Scientist: A glycine sits amid alanines and leucines on a helix of our target, the thiamine pyrophosphate enzyme N-terminal TPP-binding domain-containing protein from Actinomycetes. A 69-residue minibinder is modelled across it.

The target sequence is: MSAVAAYEALVEAGVEIVYAVPDSLLAPLCREASARREIRYVQVNDEATAVGLAAGARLAGARPLVVMENSGLRRACETLARLTMSHRLHTALLMSRRGAFGEPNWWGIPHEETMHRHTAMLSLVTADVHSCAELAECLRKAYATLDTGQRSVALVANAGMTAELRGAP

The starting binder is: MIESLREIYATDPNLSIVVDIMKAAAMVVKHDGDKEGQREIRTLAEEIKPGVPERDPSYRVLEQLLDIL

Colleague: That glycine is G56. The binder's second helix covers it, while the first meets target L59 and H87. Every structure and outcome here reflects how a prediction model sees the interface, rather than a laboratory measurement. Each design is compared with the parent sequence, the best so far.

Scientist: What does L5F/N14E do in the binder?

Colleague: It is predicted to destabilize the complex. F5 keeps leucine's contact with target L59. Loop residue 14, previously grazing target E78 and R82, gains a salt bridge to R82 but brings negative charge near E78, which may offset it. Binder S4 and I17 also lose contacts. The parent sequence stays.

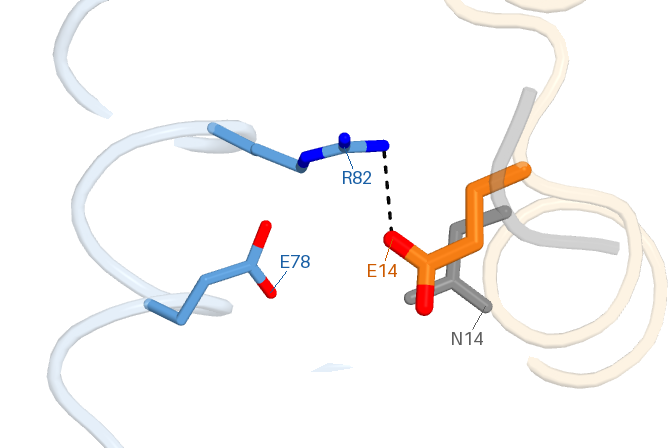
N14E beside target E78 and R82, with the old side chain gray, the new one orange and the target blue. In every panel, a dashed line is a polar contact in that particular model; the description keeps to bonds found in a majority of the models.

Scientist: And L5E/A24V?

Colleague: Expect a much weaker binder. In the parent sequence, L5 meets target L59, and second-helix A24 nestles against target L53, G56 and A57. No reliable pose emerges, so a misplaced charge or a crowded valine is only an inference.

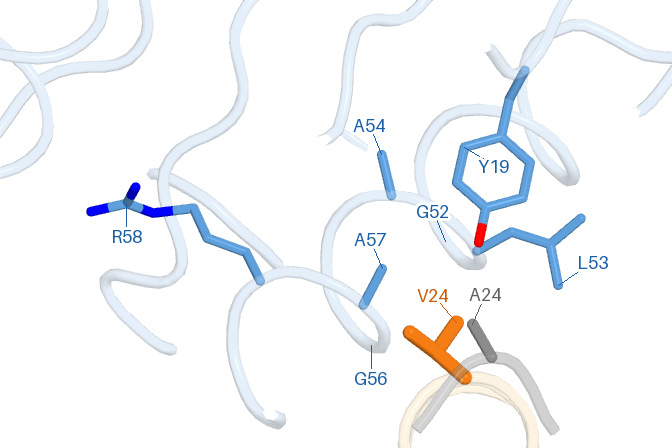
A24V overlaid on the parent pose, near target L53, G56 and A57.

Scientist: How about I8L/I21V?

Colleague: This pair is predicted to stabilize the complex and is carried forward. First-helix L8 retains the contact with target H87. Second-helix V21 touches target G52 as well as the original G56, and binder I17 gains target L83. Perhaps the smaller valine lets the helix settle closer, though either substitution could be responsible.

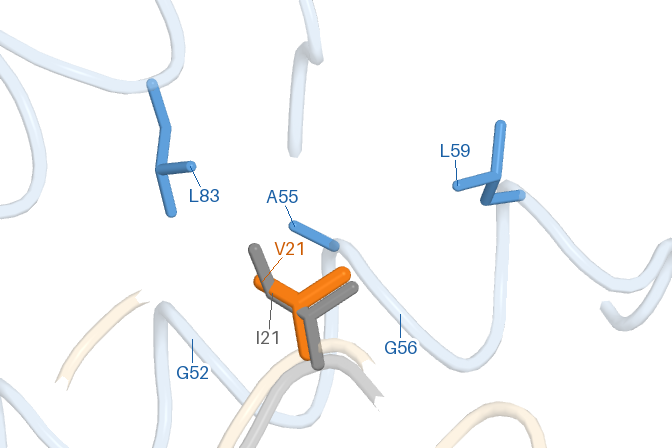
I21V among target G52, A55, G56, L59 and L83.

Scientist: What happens with A24R/H31N?

Colleague: It is predicted to destabilize the complex greatly, and the binder cannot be placed with confidence. Arginine may be too long for alanine's spot against target G56, while asparagine may lose the hydrogen bond that H31, farther along the second helix, makes to target R40.

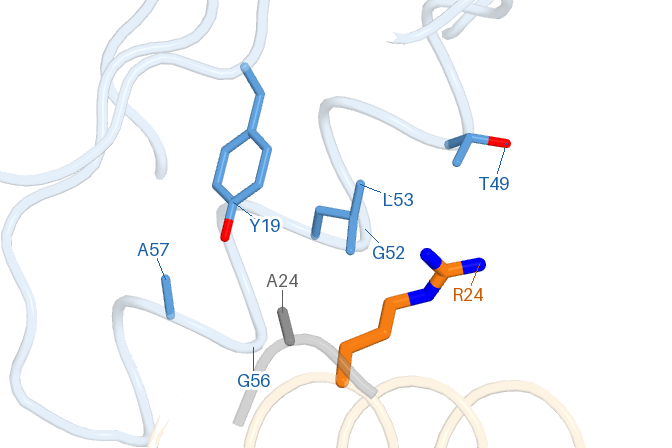
A24R with target Y19, L53, G56 and A57.

Scientist: And V28Y/H31D?

Colleague: That is expected to be a far weaker binder, with no dependable pose to inspect. Binder V28 normally rests on target A57, A60 and A62, and H31 on target R40. Aspartate might seem a natural partner for arginine, but complementary charge does not rescue this pair.

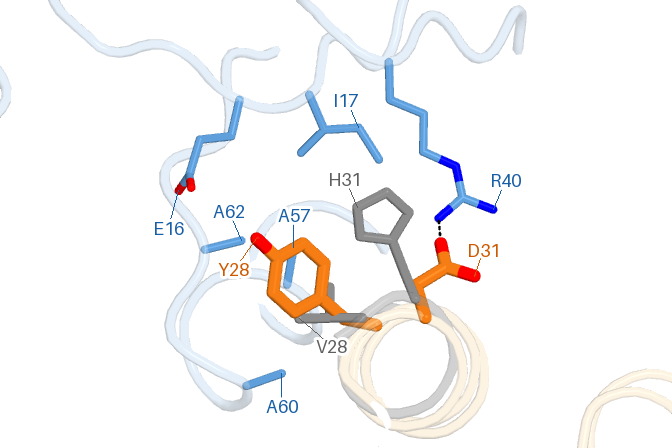
V28Y/H31D near target R40, A57, A60 and A62.

Scientist: What about S4T/L5D in the first helix?

Colleague: The prediction is a strongly destabilized complex. T4 touches target L59 as serine does, but D5 loses leucine's hold there and finds no steady partner. The binder shifts, and its L8 leaves target H87. A short, charged side chain probably cannot replace that hydrophobic packing.

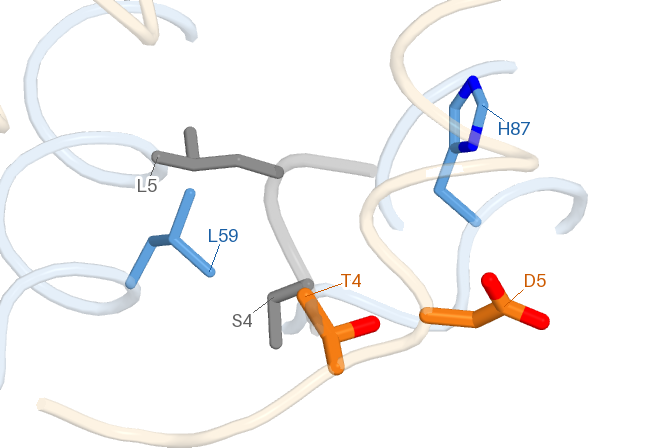
S4T/L5D by target L59 and H87, with the parent binder overlaid on the new pose.

Scientist: How does A24M/V29F fare?

Colleague: It is expected to bind much more weakly. Both substitutions enlarge second-helix residues: A24 lies against target G56 and its neighbours, and V29 just brushes target A60. Crowding is plausible, but the binder's placement is too uncertain to show it.

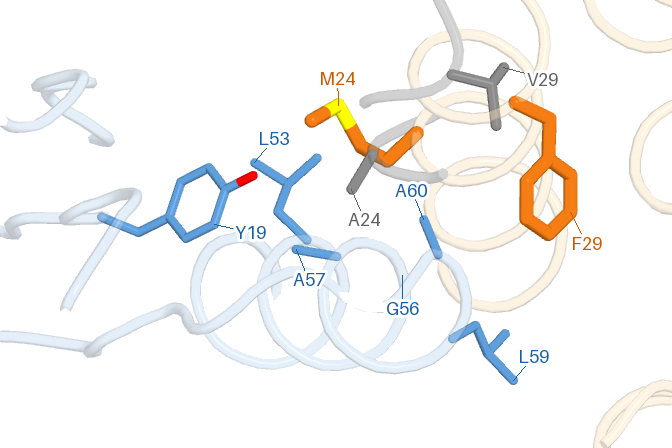
A24M/V29F with target L53, G56, A57 and A60.

Scientist: What does S4K/D12I do?

Colleague: It is predicted to stabilize the complex and becomes the parent sequence. K4 keeps the contact with target L59 and adds a hydrogen bond to the backbone of target H87. Loop residue 12 trades its salt bridge to target R82 and hydrogen bond to H87 for packing against both. Binder E7 gains a hydrogen bond to H87 and L8 reaches target L83, although binder N14 and I17 lose R82. Together, the gains apparently outweigh the losses.

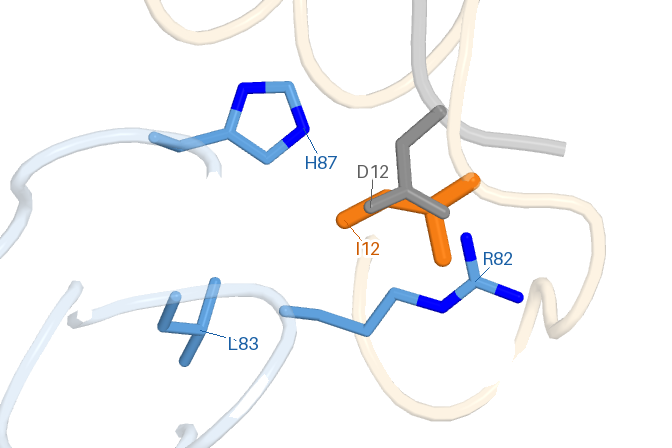
D12I beside target R82, L83 and H87.

Scientist: And I12S/I17K?

Colleague: A far weaker binder is expected. S12 loses target H87 and only grazes R82. Second-helix K17 keeps target T79 and forms a salt bridge with E78, but gives up isoleucine's contact with L83. The charge pair seems poor compensation for the lost hydrophobic packing.

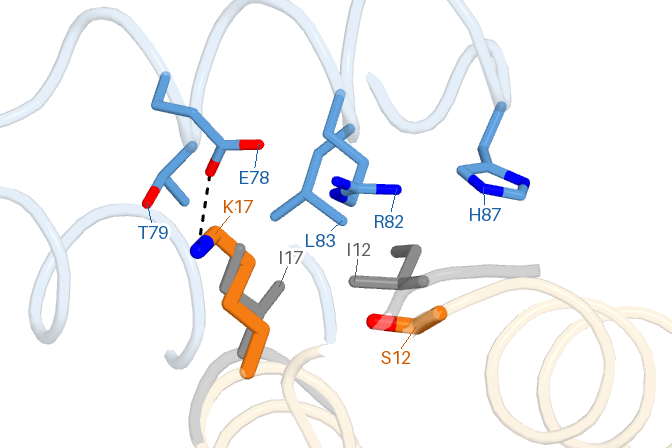
I12S/I17K with target E78, T79, R82, L83 and H87.

Scientist: What about L8S/A25V?

Colleague: It is predicted to destabilize the complex severely, leaving no trustworthy pose. Serine may be too small and polar to replace L8 against target L83 and H87, and valine may crowd target G56, where second-helix A25 sits.

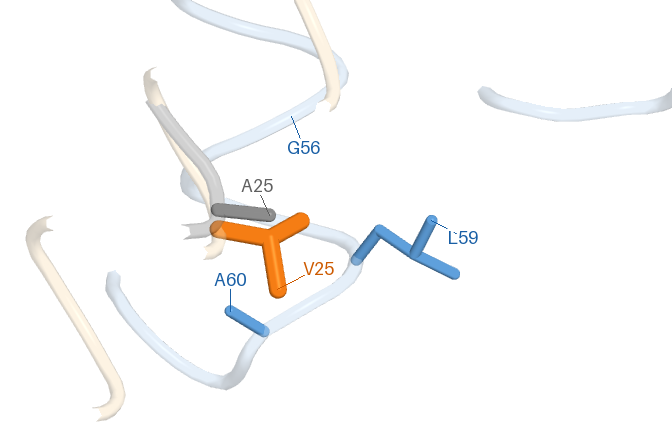
A25V overlaid on the parent pose, near target G56, L59 and A60.

Scientist: How does K4H/P13W compare?

Colleague: It is expected to be a much weaker binder. H4 still meets target L59 but loses the backbone hydrogen bond to H87. In the binder's loop, W13 only skims target R82, which proline rests against. Binder E7 also loses its hydrogen bond to H87, and L8 its contact with target L83, suggesting that this whole patch loosens.

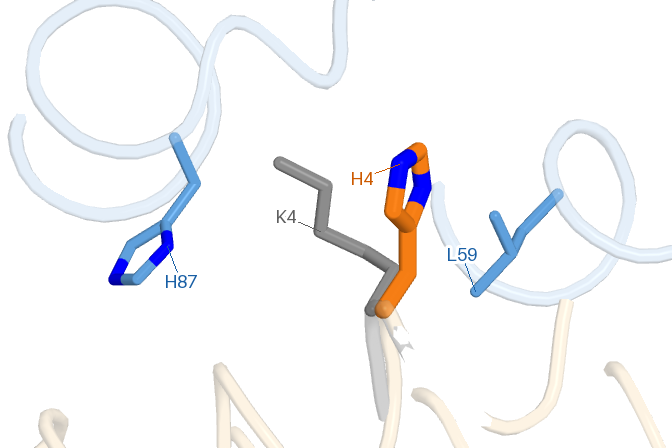
K4H beside target L59 and H87.

Scientist: And M27Y/V28A in the second helix?

Colleague: The pair is predicted to destabilize the complex. Y27 adds a hydrogen bond to methionine's packing against target R40, but A28 scarcely reaches target A60, whereas valine covers A57, A60 and A62. Uncovering that nonpolar patch probably costs more than the bond returns.

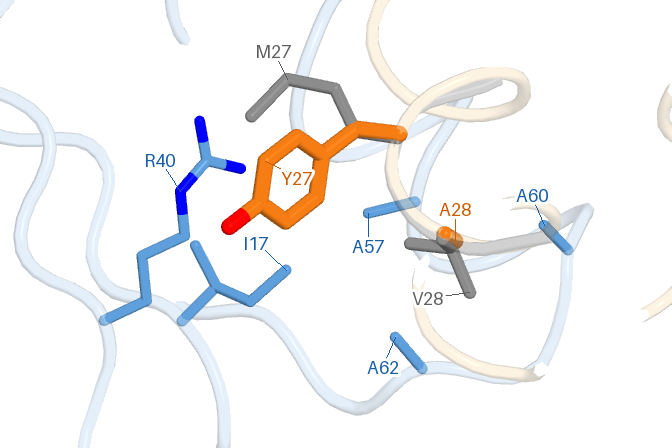
M27Y/V28A with target R40, A57, A60 and A62.

Scientist: What comes of L8T/M27Q?

Colleague: Expect a weaker binder. T8 loses target L83 and only brushes H87 and L89, while Q27 keeps little of methionine's contact with target R40. Binder E7's hydrogen bond to H87 goes too. Both replacements are more polar and likely offer less surface for packing.

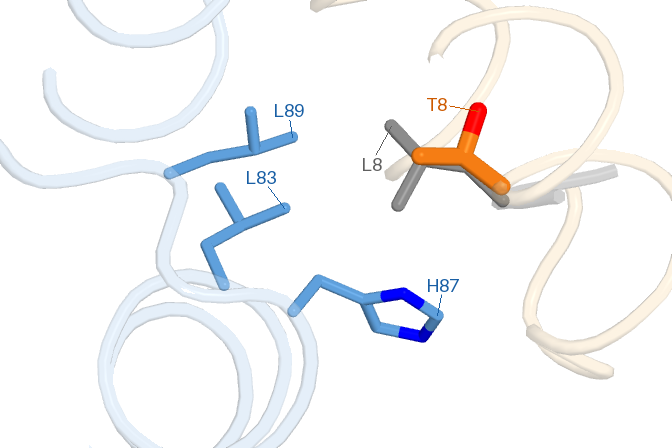
L8T near target L83, H87 and L89.

Scientist: And T11M/V28W?

Colleague: This design is predicted to destabilize the complex. First-helix M11 still touches target H87 but lacks threonine's hydrogen bond. W28 keeps target A57 and A62 and exchanges A60 for the target's I17. A large ring can therefore be accommodated here, and the cost could come from either substitution.

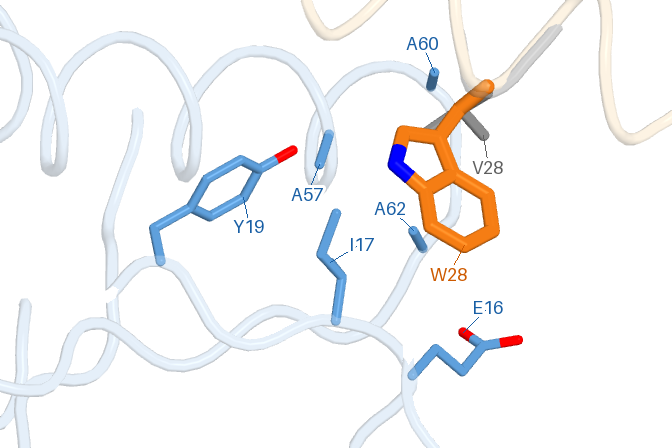
V28W among target I17, A57, A60 and A62.

Scientist: What does V21Y/M27Y do?

Colleague: It is expected to give a far weaker binder, without a credible pose. In the parent sequence, V21 fits against target G52, G56 and L83, and M27 against R40. Since the M27Y/V28A design still docks, suspicion falls mainly on tyrosine's bulk at binder position 21.

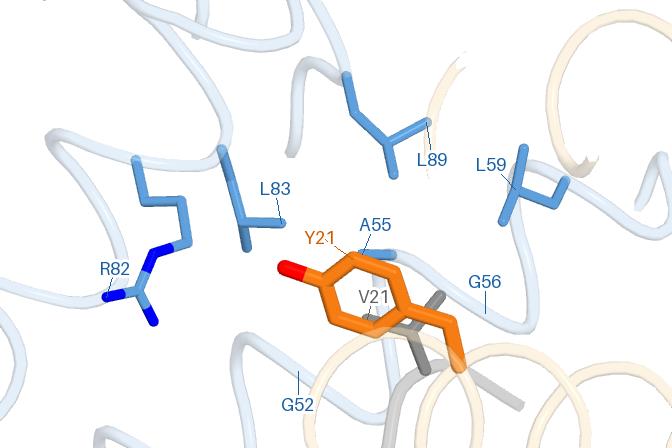
V21Y with target G52, A55, G56 and L83.

Scientist: How about D20H/A24G?

Colleague: It is predicted to stabilize the complex, and both substitutions are kept. Second-helix H20 adds target T49 to aspartate's contact with G52. G24 only lightly touches target Y19 and alanine's former partners L53, G56 and A57. Binder N14 gains a hydrogen bond to target E78, and binder I17 gains E78 and R82. Histidine's reach or the room left by glycine may help seat the helix.

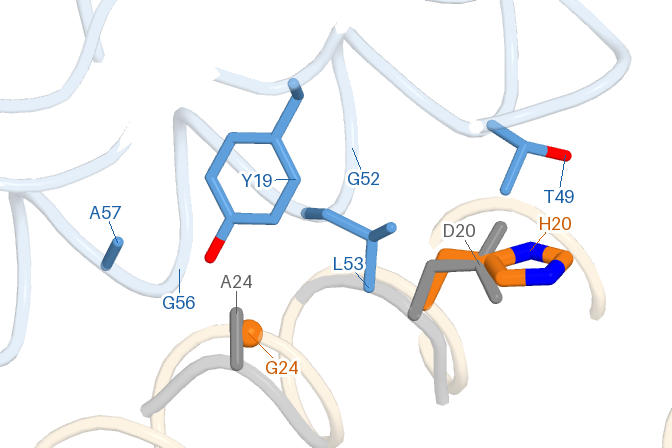
D20H/A24G with target Y19, T49, G52, L53, G56 and A57.

Scientist: Which design is best overall?

Colleague: The one carrying S4K/I8L/D12I/D20H/I21V/A24G. It has a confidently predicted interface and is expected to be a much stronger binder than the start.

Its sequence is: MIEKLRELYATIPNLSIVVHVMKGAAMVVKHDGDKEGQREIRTLAEEIKPGVPERDPSYRVLEQLLDIL

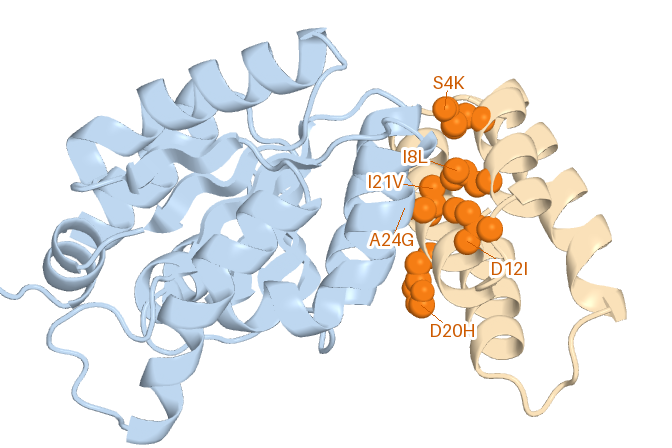
The final complex, with the target pale blue, the binder pale orange and side chains that differ from the start as orange spheres.

Scientist: So what does this target want from a binder?

Colleague: The predictions favor small residues facing target G52 and G56, presumably because glycines leave the target's backbone exposed for close approach: valine at binder position 21, glycine or alanine at 24, and alanine at 25. Around them, they favor hydrophobic packing, with binder L5 on target L59, L8 on L83 and H87, I12 on R82 and H87, I17 on T79 and L83, and V28 on the alanine patch. Binder K4, E7 and T11 supply hydrogen bonds to target H87, while binder H20 reaches target T49 and H31 meets R40.

Because the substitutions come in pairs, each single preference is an inference. Still, the predictions argue against bulk at binder positions 21, 24 and 25, acidic residues at 5, and polar replacements at 8, 12 and 17, even when a salt bridge is on offer.